Student: The target is a DUF7661 family protein from Enterobacterales, and the sequence shown may be just one domain of it. The binder is an antibody Fv, with a heavy chain (H:) and a light chain (L:).
Target sequence: MMVFNVFGRTIGVKAAESGWKLYRVDLTENKHSPLRGYVIPPDVELNDLTQWLDDIFHEMATAENSEVKHLK
Starting binder, heavy then light chain: VH: QVQLQQSGAELMKPGASVKISCKATGYTYTSSIIEWVKQRPGHGLEWIGEIDIGDGETHYNEKFKGKATFTADKSSNTAYMQLSSLTSEDSAVYYCARLGTGKEPGAFYWGQGTSVTVSS VL: DIKMTQSPSSMYASLGERVTITCKASQDDGSVFNWFQQKPGKSPKTLIYRANYLADGVPSRFSGSGSGQDYSLTISSLEYEDMGIYYCLQITSSLSTFGSGTKLEIK

A model of the two together, with the target as the first chain:
Amino acid sequence: MMVFNVFGRTIGVKAAESGWKLYRVDLTENKHSPLRGYVIPPDVELNDLTQWLDDIFHEMATAENSEVKHLK
Amino acid sequence: QVQLQQSGAELMKPGASVKISCKATGYTYTSSIIEWVKQRPGHGLEWIGEIDIGDGETHYNEKFKGKATFTADKSSNTAYMQLSSLTSEDSAVYYCARLGTGKEPGAFYWGQGTSVTVSS
Amino acid sequence: DIKMTQSPSSMYASLGERVTITCKASQDDGSVFNWFQQKPGKSPKTLIYRANYLADGVPSRFSGSGSGQDYSLTISSLEYEDMGIYYCLQITSSLSTFGSGTKLEIK
């Protein structure tokens, strides 16, 4: 599962048969839960995930948390 | 545009079981997750749960555990909901829905509804 | 757990009036919020998805706003075709919860 910092939130992305599944990730407790209602189109490529997450979650950006970073 | 085709109306007796189908036809990109929703006559919408057709993963509203059981046939792109031990409170229209992934990411696409009538 | 309060339960408004329907839900970071319209005998129709995005083919007089716990649907100028029942929906990690509905009638 790939992990991103999305404007200060930790979001996981996992490849699935129908596209990409999103998760809310807690790195401190090493736990994750489904992030339902958000759907990444199946034709979004790995290299485009950061931009897609930026576009979808851009309204969560703050001065303190202004970007999307691929963590691992 | 995605079309969700649900099975036809059912007239059932108390204590019976019924199985409703929801098949996706017409091609656009959609989530593999099918949402199931209940609406009694004169009542609002009530979420029953969901199934991922791709891997069979399910989530149920606790209120409907033991009442509703979801299954899927991946090869036919069809989800099923079985309602058991029917009572008059199960008389409702049942909808399936899917989330879009194309030009409207996260928008709901609704099936036409399946009417279930439980009569004594 | 999830509590959803949709207000008002019904309302009566004039043509051209600005109409606002509200839903108050539990705060769940990253939850999704949708609005639907339902006409008698019809399936629900998506109006707003992800809180403020207008669905394809929905008139621009409809708008959605809100975050956290407080969400609203606004019709800037009511038209006759807008009569119906409106529902909100919050999608969280484990549950989806509909508001109780708002019946909109025109004077």
What does the site look like?

Tutor: It combines strand residues such as R9, K21, R24 and P34, the loop from L35 to P41, and a helical part including W52 and F57. Residues without a prefix belong to the target, and numbering runs sequentially along each chain. In the starting model, H:E35 and H:E50 form salt bridges with R36, while H:D52, H:D55 and H:E57 do so with K21. On the light chain, L:D28 pairs with R24 and L:D29 with R9. H:L99 and L:V32 supply greasy contact around G37. All of this is computed: the structures are models, and whether a mutation helps or hurts binding is a calculation's verdict, not a measurement.

Student: Take L:R50I + L:S93Q. L:R50 is in CDR-L2 and L:S93 in CDR-L3. How does this variant fare?

Tutor: It is disfavored by the calculation, so the starting design remains the best design so far. Beforehand, L:R50 lies against Y38 and L:S93 against P34. The model can't place either new side chain reliably, so the contacts give no firm reason, and the pair can't be split into separate effects.

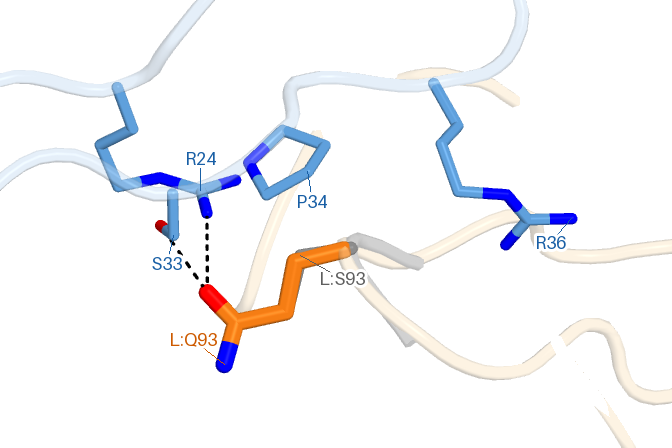
Close-up of L:S93Q, with the old side chain in gray, the new one in orange and target residues R24, S33, P34 and R36 in blue. Each close-up shows one of several predicted models, with close polar atoms joined by dashes; only those that persist from model to model count as bonds in the text.

Student: Next is H:E50I + L:N52Y, one mutation in each chain's CDR2. What happens?

Tutor: This variant is predicted to diminish binding, and the best design so far is unchanged. H:E50 starts in a salt bridge with R36, whereas L:N52 only grazes E59. Neither replacement has a dependable position in the model. Isoleucine has no charge to offer R36, which may be part of the cost, but L:N52Y could contribute too.

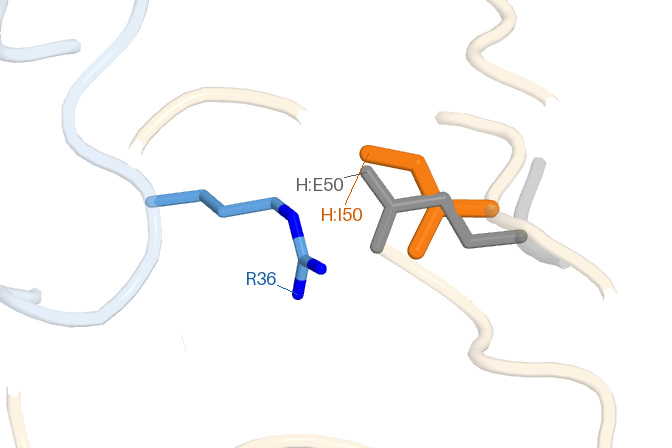
Close-up of H:E50I beside target residue R36.

Student: What about L:N52S alone?

Tutor: Predicted binding stays about level, and the mutation isn't carried forward. Asparagine has only a glancing contact with E59, and serine has no steady one. There is probably little here to lose, at least in this starting context.

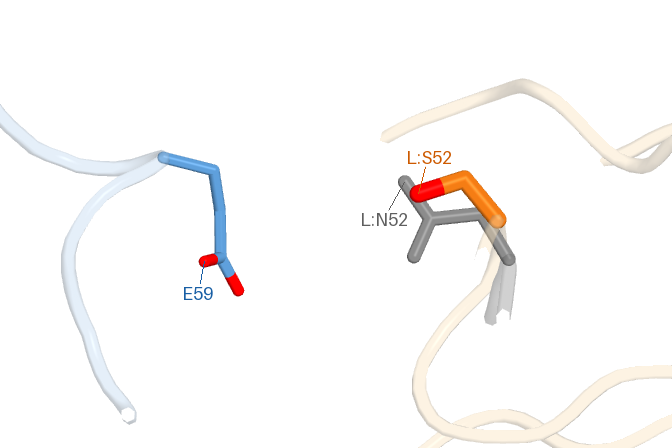
Close-up of L:N52S near target residue E59.

Student: H:Y29R + H:S32L changes two positions in CDR-H1. Where does that lead?

Tutor: Roughly nowhere: the calculation rates it on a par with the best design so far, which stays in place. H:Y29 has no steady target contact, but H:R29 reaches D43 and forms a salt bridge. Meanwhile, H:S32 gives up its hydrogen bond to S18, and neighboring H:S31 shifts from V39 to S18. The new charge pairing and the lost contacts may offset each other.

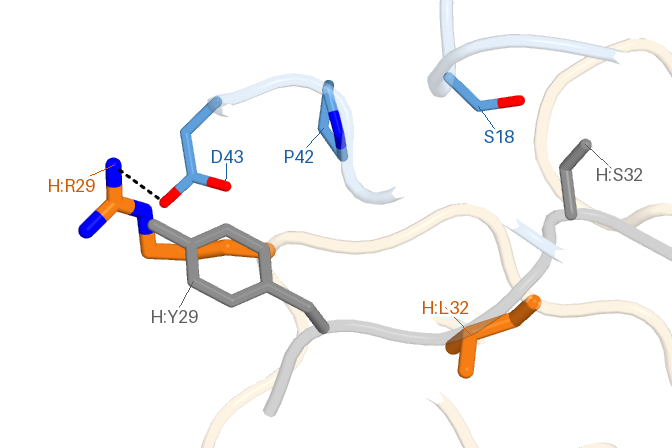
Close-up of H:Y29R and H:S32L with target residues S18, P42 and D43.

Student: Back to CDR-L3, with L:S93Y as a single mutation. Does the aromatic ring suit P34?

Tutor: No, the variant is disfavored by the calculation and is set aside. L:S93 rests against P34, but L:Y93 merely brushes P34 and R36. L:R50 gains a side-chain hydrogen bond to the backbone of I56, while H:L99 loses its contact with V39. Tyrosine's bulk may simply be a poor fit here.

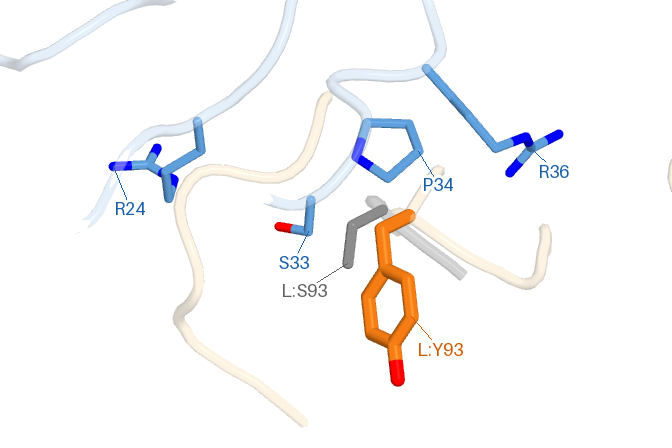
Close-up of L:S93Y with target residues R24, S33, P34 and R36.

Student: And H:D55N + H:L99W, in CDR-H2 and CDR-H3?

Tutor: Binding is predicted to diminish, so neither mutation is kept. H:D55 has a salt bridge with K21; H:N55, being neutral, has none and just skims E17. H:L99 touches G37 and V39, but the larger H:W99 keeps only G37, and L:I91 also loses G37. The missing charge pair is a plausible factor, though the blame can't be divided.

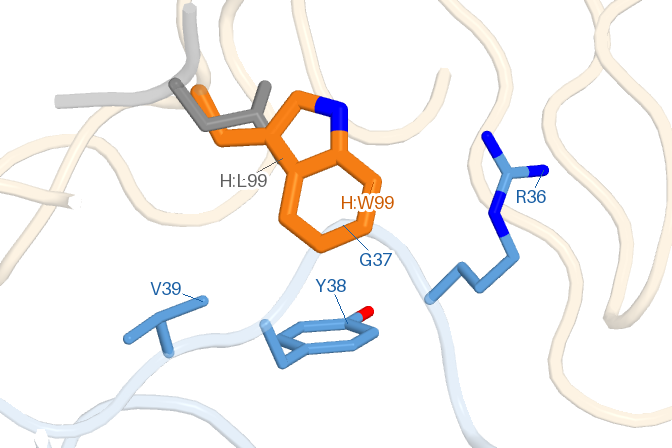
Close-up of H:L99W with target residues R36, G37, Y38 and V39.

Student: Suppose position 93 becomes greasy without an aromatic ring: L:S93I. What then?

Tutor: That too is disfavored by the calculation, leaving the best design so far as it was. The contact between L:S93 and P34 is replaced by an isoleucine whose position is uncertain. One possible reason is that isoleucine loses serine's polarity, but the model shows too little to confirm it.

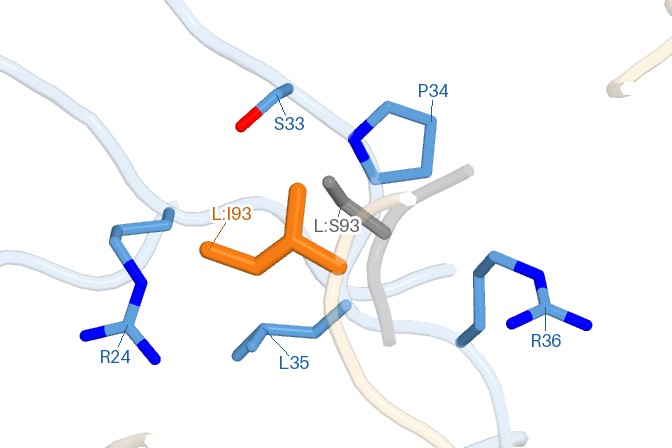
Close-up of L:S93I with target residues R24, S33, P34, L35 and R36.

Student: L:G30L puts a side chain where CDR-L1 has none. What does it do?

Tutor: It is strongly favored by the calculation and becomes the best design so far. L:G30 offers only a backbone hydrogen bond to Y38. L:L30 keeps that bond and adds contact with R9, R24, L35, F57 and M60. L:R50 also gains a side-chain hydrogen bond to the backbone of I56. As this is a single mutation, the predicted gain belongs to it, probably because leucine brings greasy surface to L35, F57 and M60.

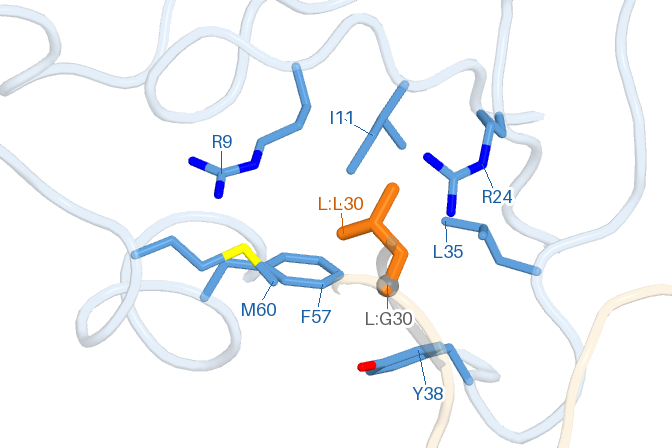
Close-up of L:G30L with target residues R9, I11, R24, L35, Y38, F57 and M60.

Student: With L:L30 now in place, how does L:L30F + L:V32Y compare?

Tutor: It falls far behind, with a large predicted loss, so L:L30 and L:V32 stay. L:F30 keeps leucine's side-chain contacts and adds I11 and Y38, but loses the backbone bond to Y38, which L:S31 takes up instead. L:Y32 still lies against G37 and Y38, and its side chain bonds to the backbone of G37. Elsewhere, L:N52 loses a hydrogen bond to E59, L:I91 loses G37 and L:S93 loses P34, while H:H59 gains P34. Those losses may matter, but this pair alone can't say which mutation is responsible.

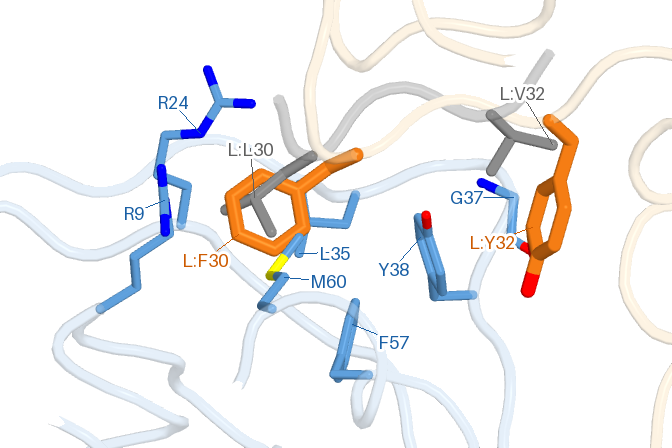
Close-up of L:L30F and L:V32Y with target residues R9, R24, L35, G37, Y38, F57 and M60.

Student: On the heavy chain, what does H:I33F + H:T101L do, in CDR-H1 and CDR-H3?

Tutor: Very little: predicted binding is essentially level, and the pair isn't adopted. H:I33 only skims V39, and H:F33 has no steady contact. H:L101 stays against V39, just as threonine does. H:H59 gains P34 while L:S93 loses it. With the V39 contact preserved, a small net effect seems reasonable.

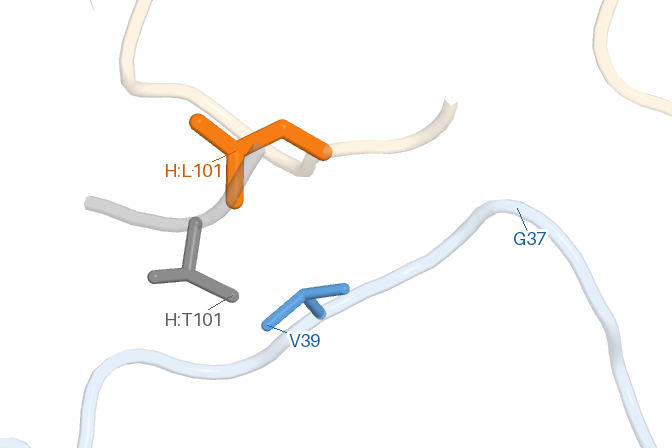
Close-up of H:T101L, with the old binder laid onto the new pose, beside target residues G37 and V39.

Student: Can we see L:L30F by itself?

Tutor: Yes, and it is disfavored by the calculation, so leucine stays. Phenylalanine keeps every leucine contact, including the backbone bond to Y38, and even adds I11. The contacts therefore don't explain the drop. The loss is smaller than with L:V32Y alongside, which suggests that tyrosine at 32 adds a cost of its own.

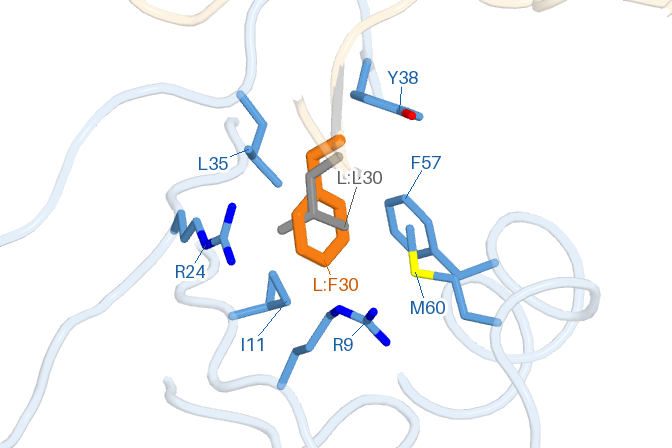
Close-up of L:L30F with target residues R9, I11, R24, L35, Y38, F57 and M60.

Student: Now H:G56D + H:P105I, in CDR-H2 and CDR-H3. What is the verdict?

Tutor: The pair is predicted to boost binding, and both mutations are carried forward in a new best design so far. H:P105 touches W52 and I56; H:I105 keeps both and adds Y38 and V39. H:T101 swaps its packing against V39 for a side-chain hydrogen bond to that residue's backbone, and H:G106 gains a backbone-to-backbone bond with G37. Position 56 has no steady target contact before or after. The extra greasy contact from isoleucine may help, but no variant isolates it from H:G56D.

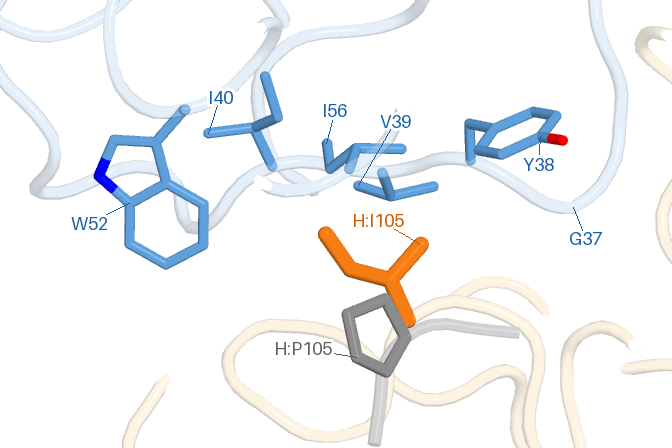
Close-up of H:P105I with target residues G37, Y38, V39, I40, W52 and I56.

Student: What about L:D29I + L:S93D on that design?

Tutor: It is heavily disfavored by the calculation, and neither mutation is kept. L:D29 has a salt bridge with R9; L:I29 can only lie against R9 and M60. L:D93 trades P34 for S33, with a hydrogen bond. H:H59 loses R36, H:I105 loses W52 and L:N52 loses its bond to E59, though H:T101 regains packing against V39. Losing the charge pair with R9 is a likely contributor, but the two mutations remain entangled.

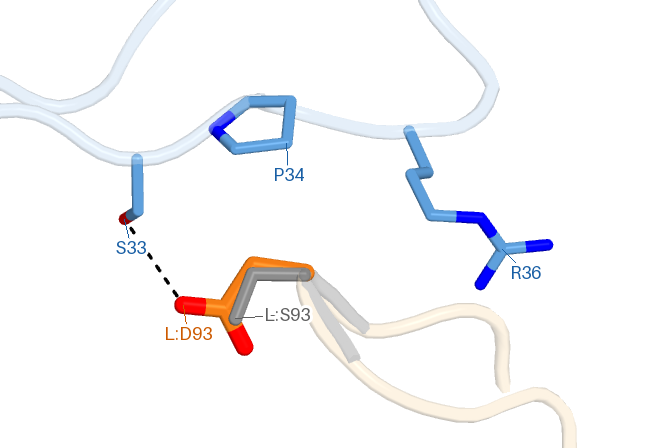
Close-up of L:S93D with target residues S33, P34 and R36.

Student: H:G102D + L:S96D adds an acid to each chain's CDR3. How does it do?

Tutor: Predicted binding diminishes, and the best design so far holds. L:S96 has a hydrogen bond to R36, which L:D96 turns into a salt bridge, yet the backbone bond from L:L95 to R36 disappears. H:G102 skims V39, P41 and W52; H:D102 reaches only P41. H:T101 returns to packing against V39 and loses its hydrogen bond there. The contacts are mixed and don't settle the cause.

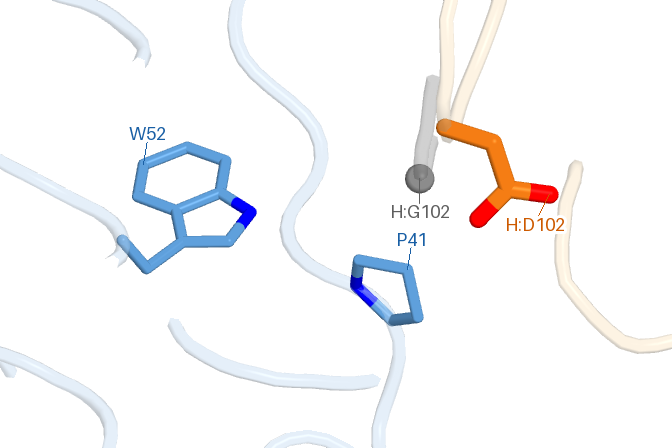
Close-up of H:G102D with target residues P41 and W52.

Student: And H:G100R + L:S93T?

Tutor: The calculation sees no real difference, so the pair isn't carried forward. H:100 has no steady target contact as glycine or arginine. L:T93 stays against P34 and adds a side-chain hydrogen bond to its backbone, while H:H59 loses R36. Threonine, still small and polar, appears to be tolerated.

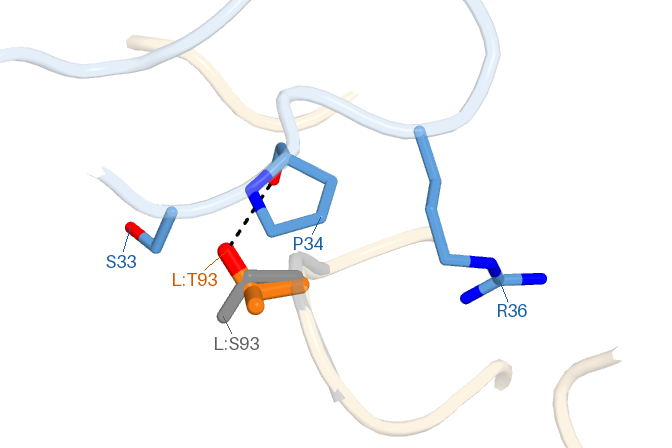
Close-up of L:S93T with target residues S33, P34 and R36.

Student: What does H:L99K + H:G102R do, with two basic residues in CDR-H3?

Tutor: It is disfavored by the calculation and dropped. H:R102 forms a salt bridge with D43 and contacts P41. H:K99, however, exchanges G37 for V39 and bonds to the backbone of R36, placing like charges close together. The salt bridge from H:E35 to R36 is lost, as are the bonds from H:T101 to V39 and H:G106 to G37. New light-chain contacts with R24, E59 and R36 don't make up for this. Repulsion near R36 is a plausible reason, though the mutations aren't separated.

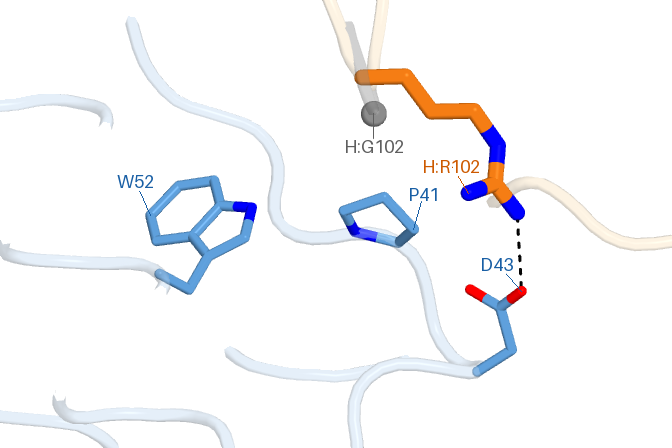
Close-up of H:G102R with target residues P41, D43 and W52.

Student: That was the last variant. Which design stands at the end?

Tutor: The starting antibody with L:G30L, H:G56D and H:P105I. The calculation strongly favors it over the start, and its modelled interface is confident.
Final binder, heavy then light chain: VH: QVQLQQSGAELMKPGASVKISCKATGYTYTSSIIEWVKQRPGHGLEWIGEIDIGDDETHYNEKFKGKATFTADKSSNTAYMQLSSLTSEDSAVYYCARLGTGKEIGAFYWGQGTSVTVSS VL: DIKMTQSPSSMYASLGERVTITCKASQDDLSVFNWFQQKPGKSPKTLIYRANYLADGVPSRFSGSGSGQDYSLTISSLEYEDMGIYYCLQITSSLSTFGSGTKLEIK

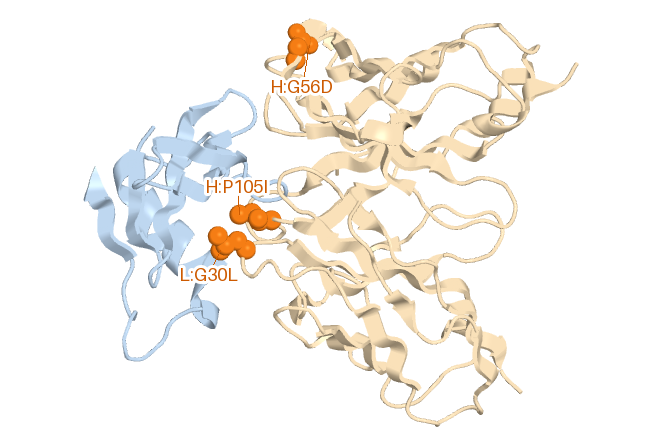
The whole final complex, with the target in pale blue, the binder in pale orange and the side chains that differ from the start as orange spheres.

Student: So what does this target want from a binder?

Tutor: The predictions favor acids facing its basic patches: H:E35 and H:E50 for R36, H:D52, H:D55 and H:E57 for K21, L:D28 for R24 and L:D29 for R9. Variants that neutralize H:50, H:55 or L:29 all fare worse, though each carries a second mutation. L:30 wants leucine, with both glycine and phenylalanine rated lower. At H:105, isoleucine looks useful against Y38, V39, W52 and I56, with credit shared with H:G56D.

L:93 is best kept small and polar: serine works and threonine seems tolerated, while tyrosine and isoleucine each lose on their own. Keeping L:V32, H:L99 and H:G102 is also the safer choice, although their replacements were only tried in pairs. Avoid basic side chains close to R36, and don't assume that a new contact, even a salt bridge, means stronger predicted binding.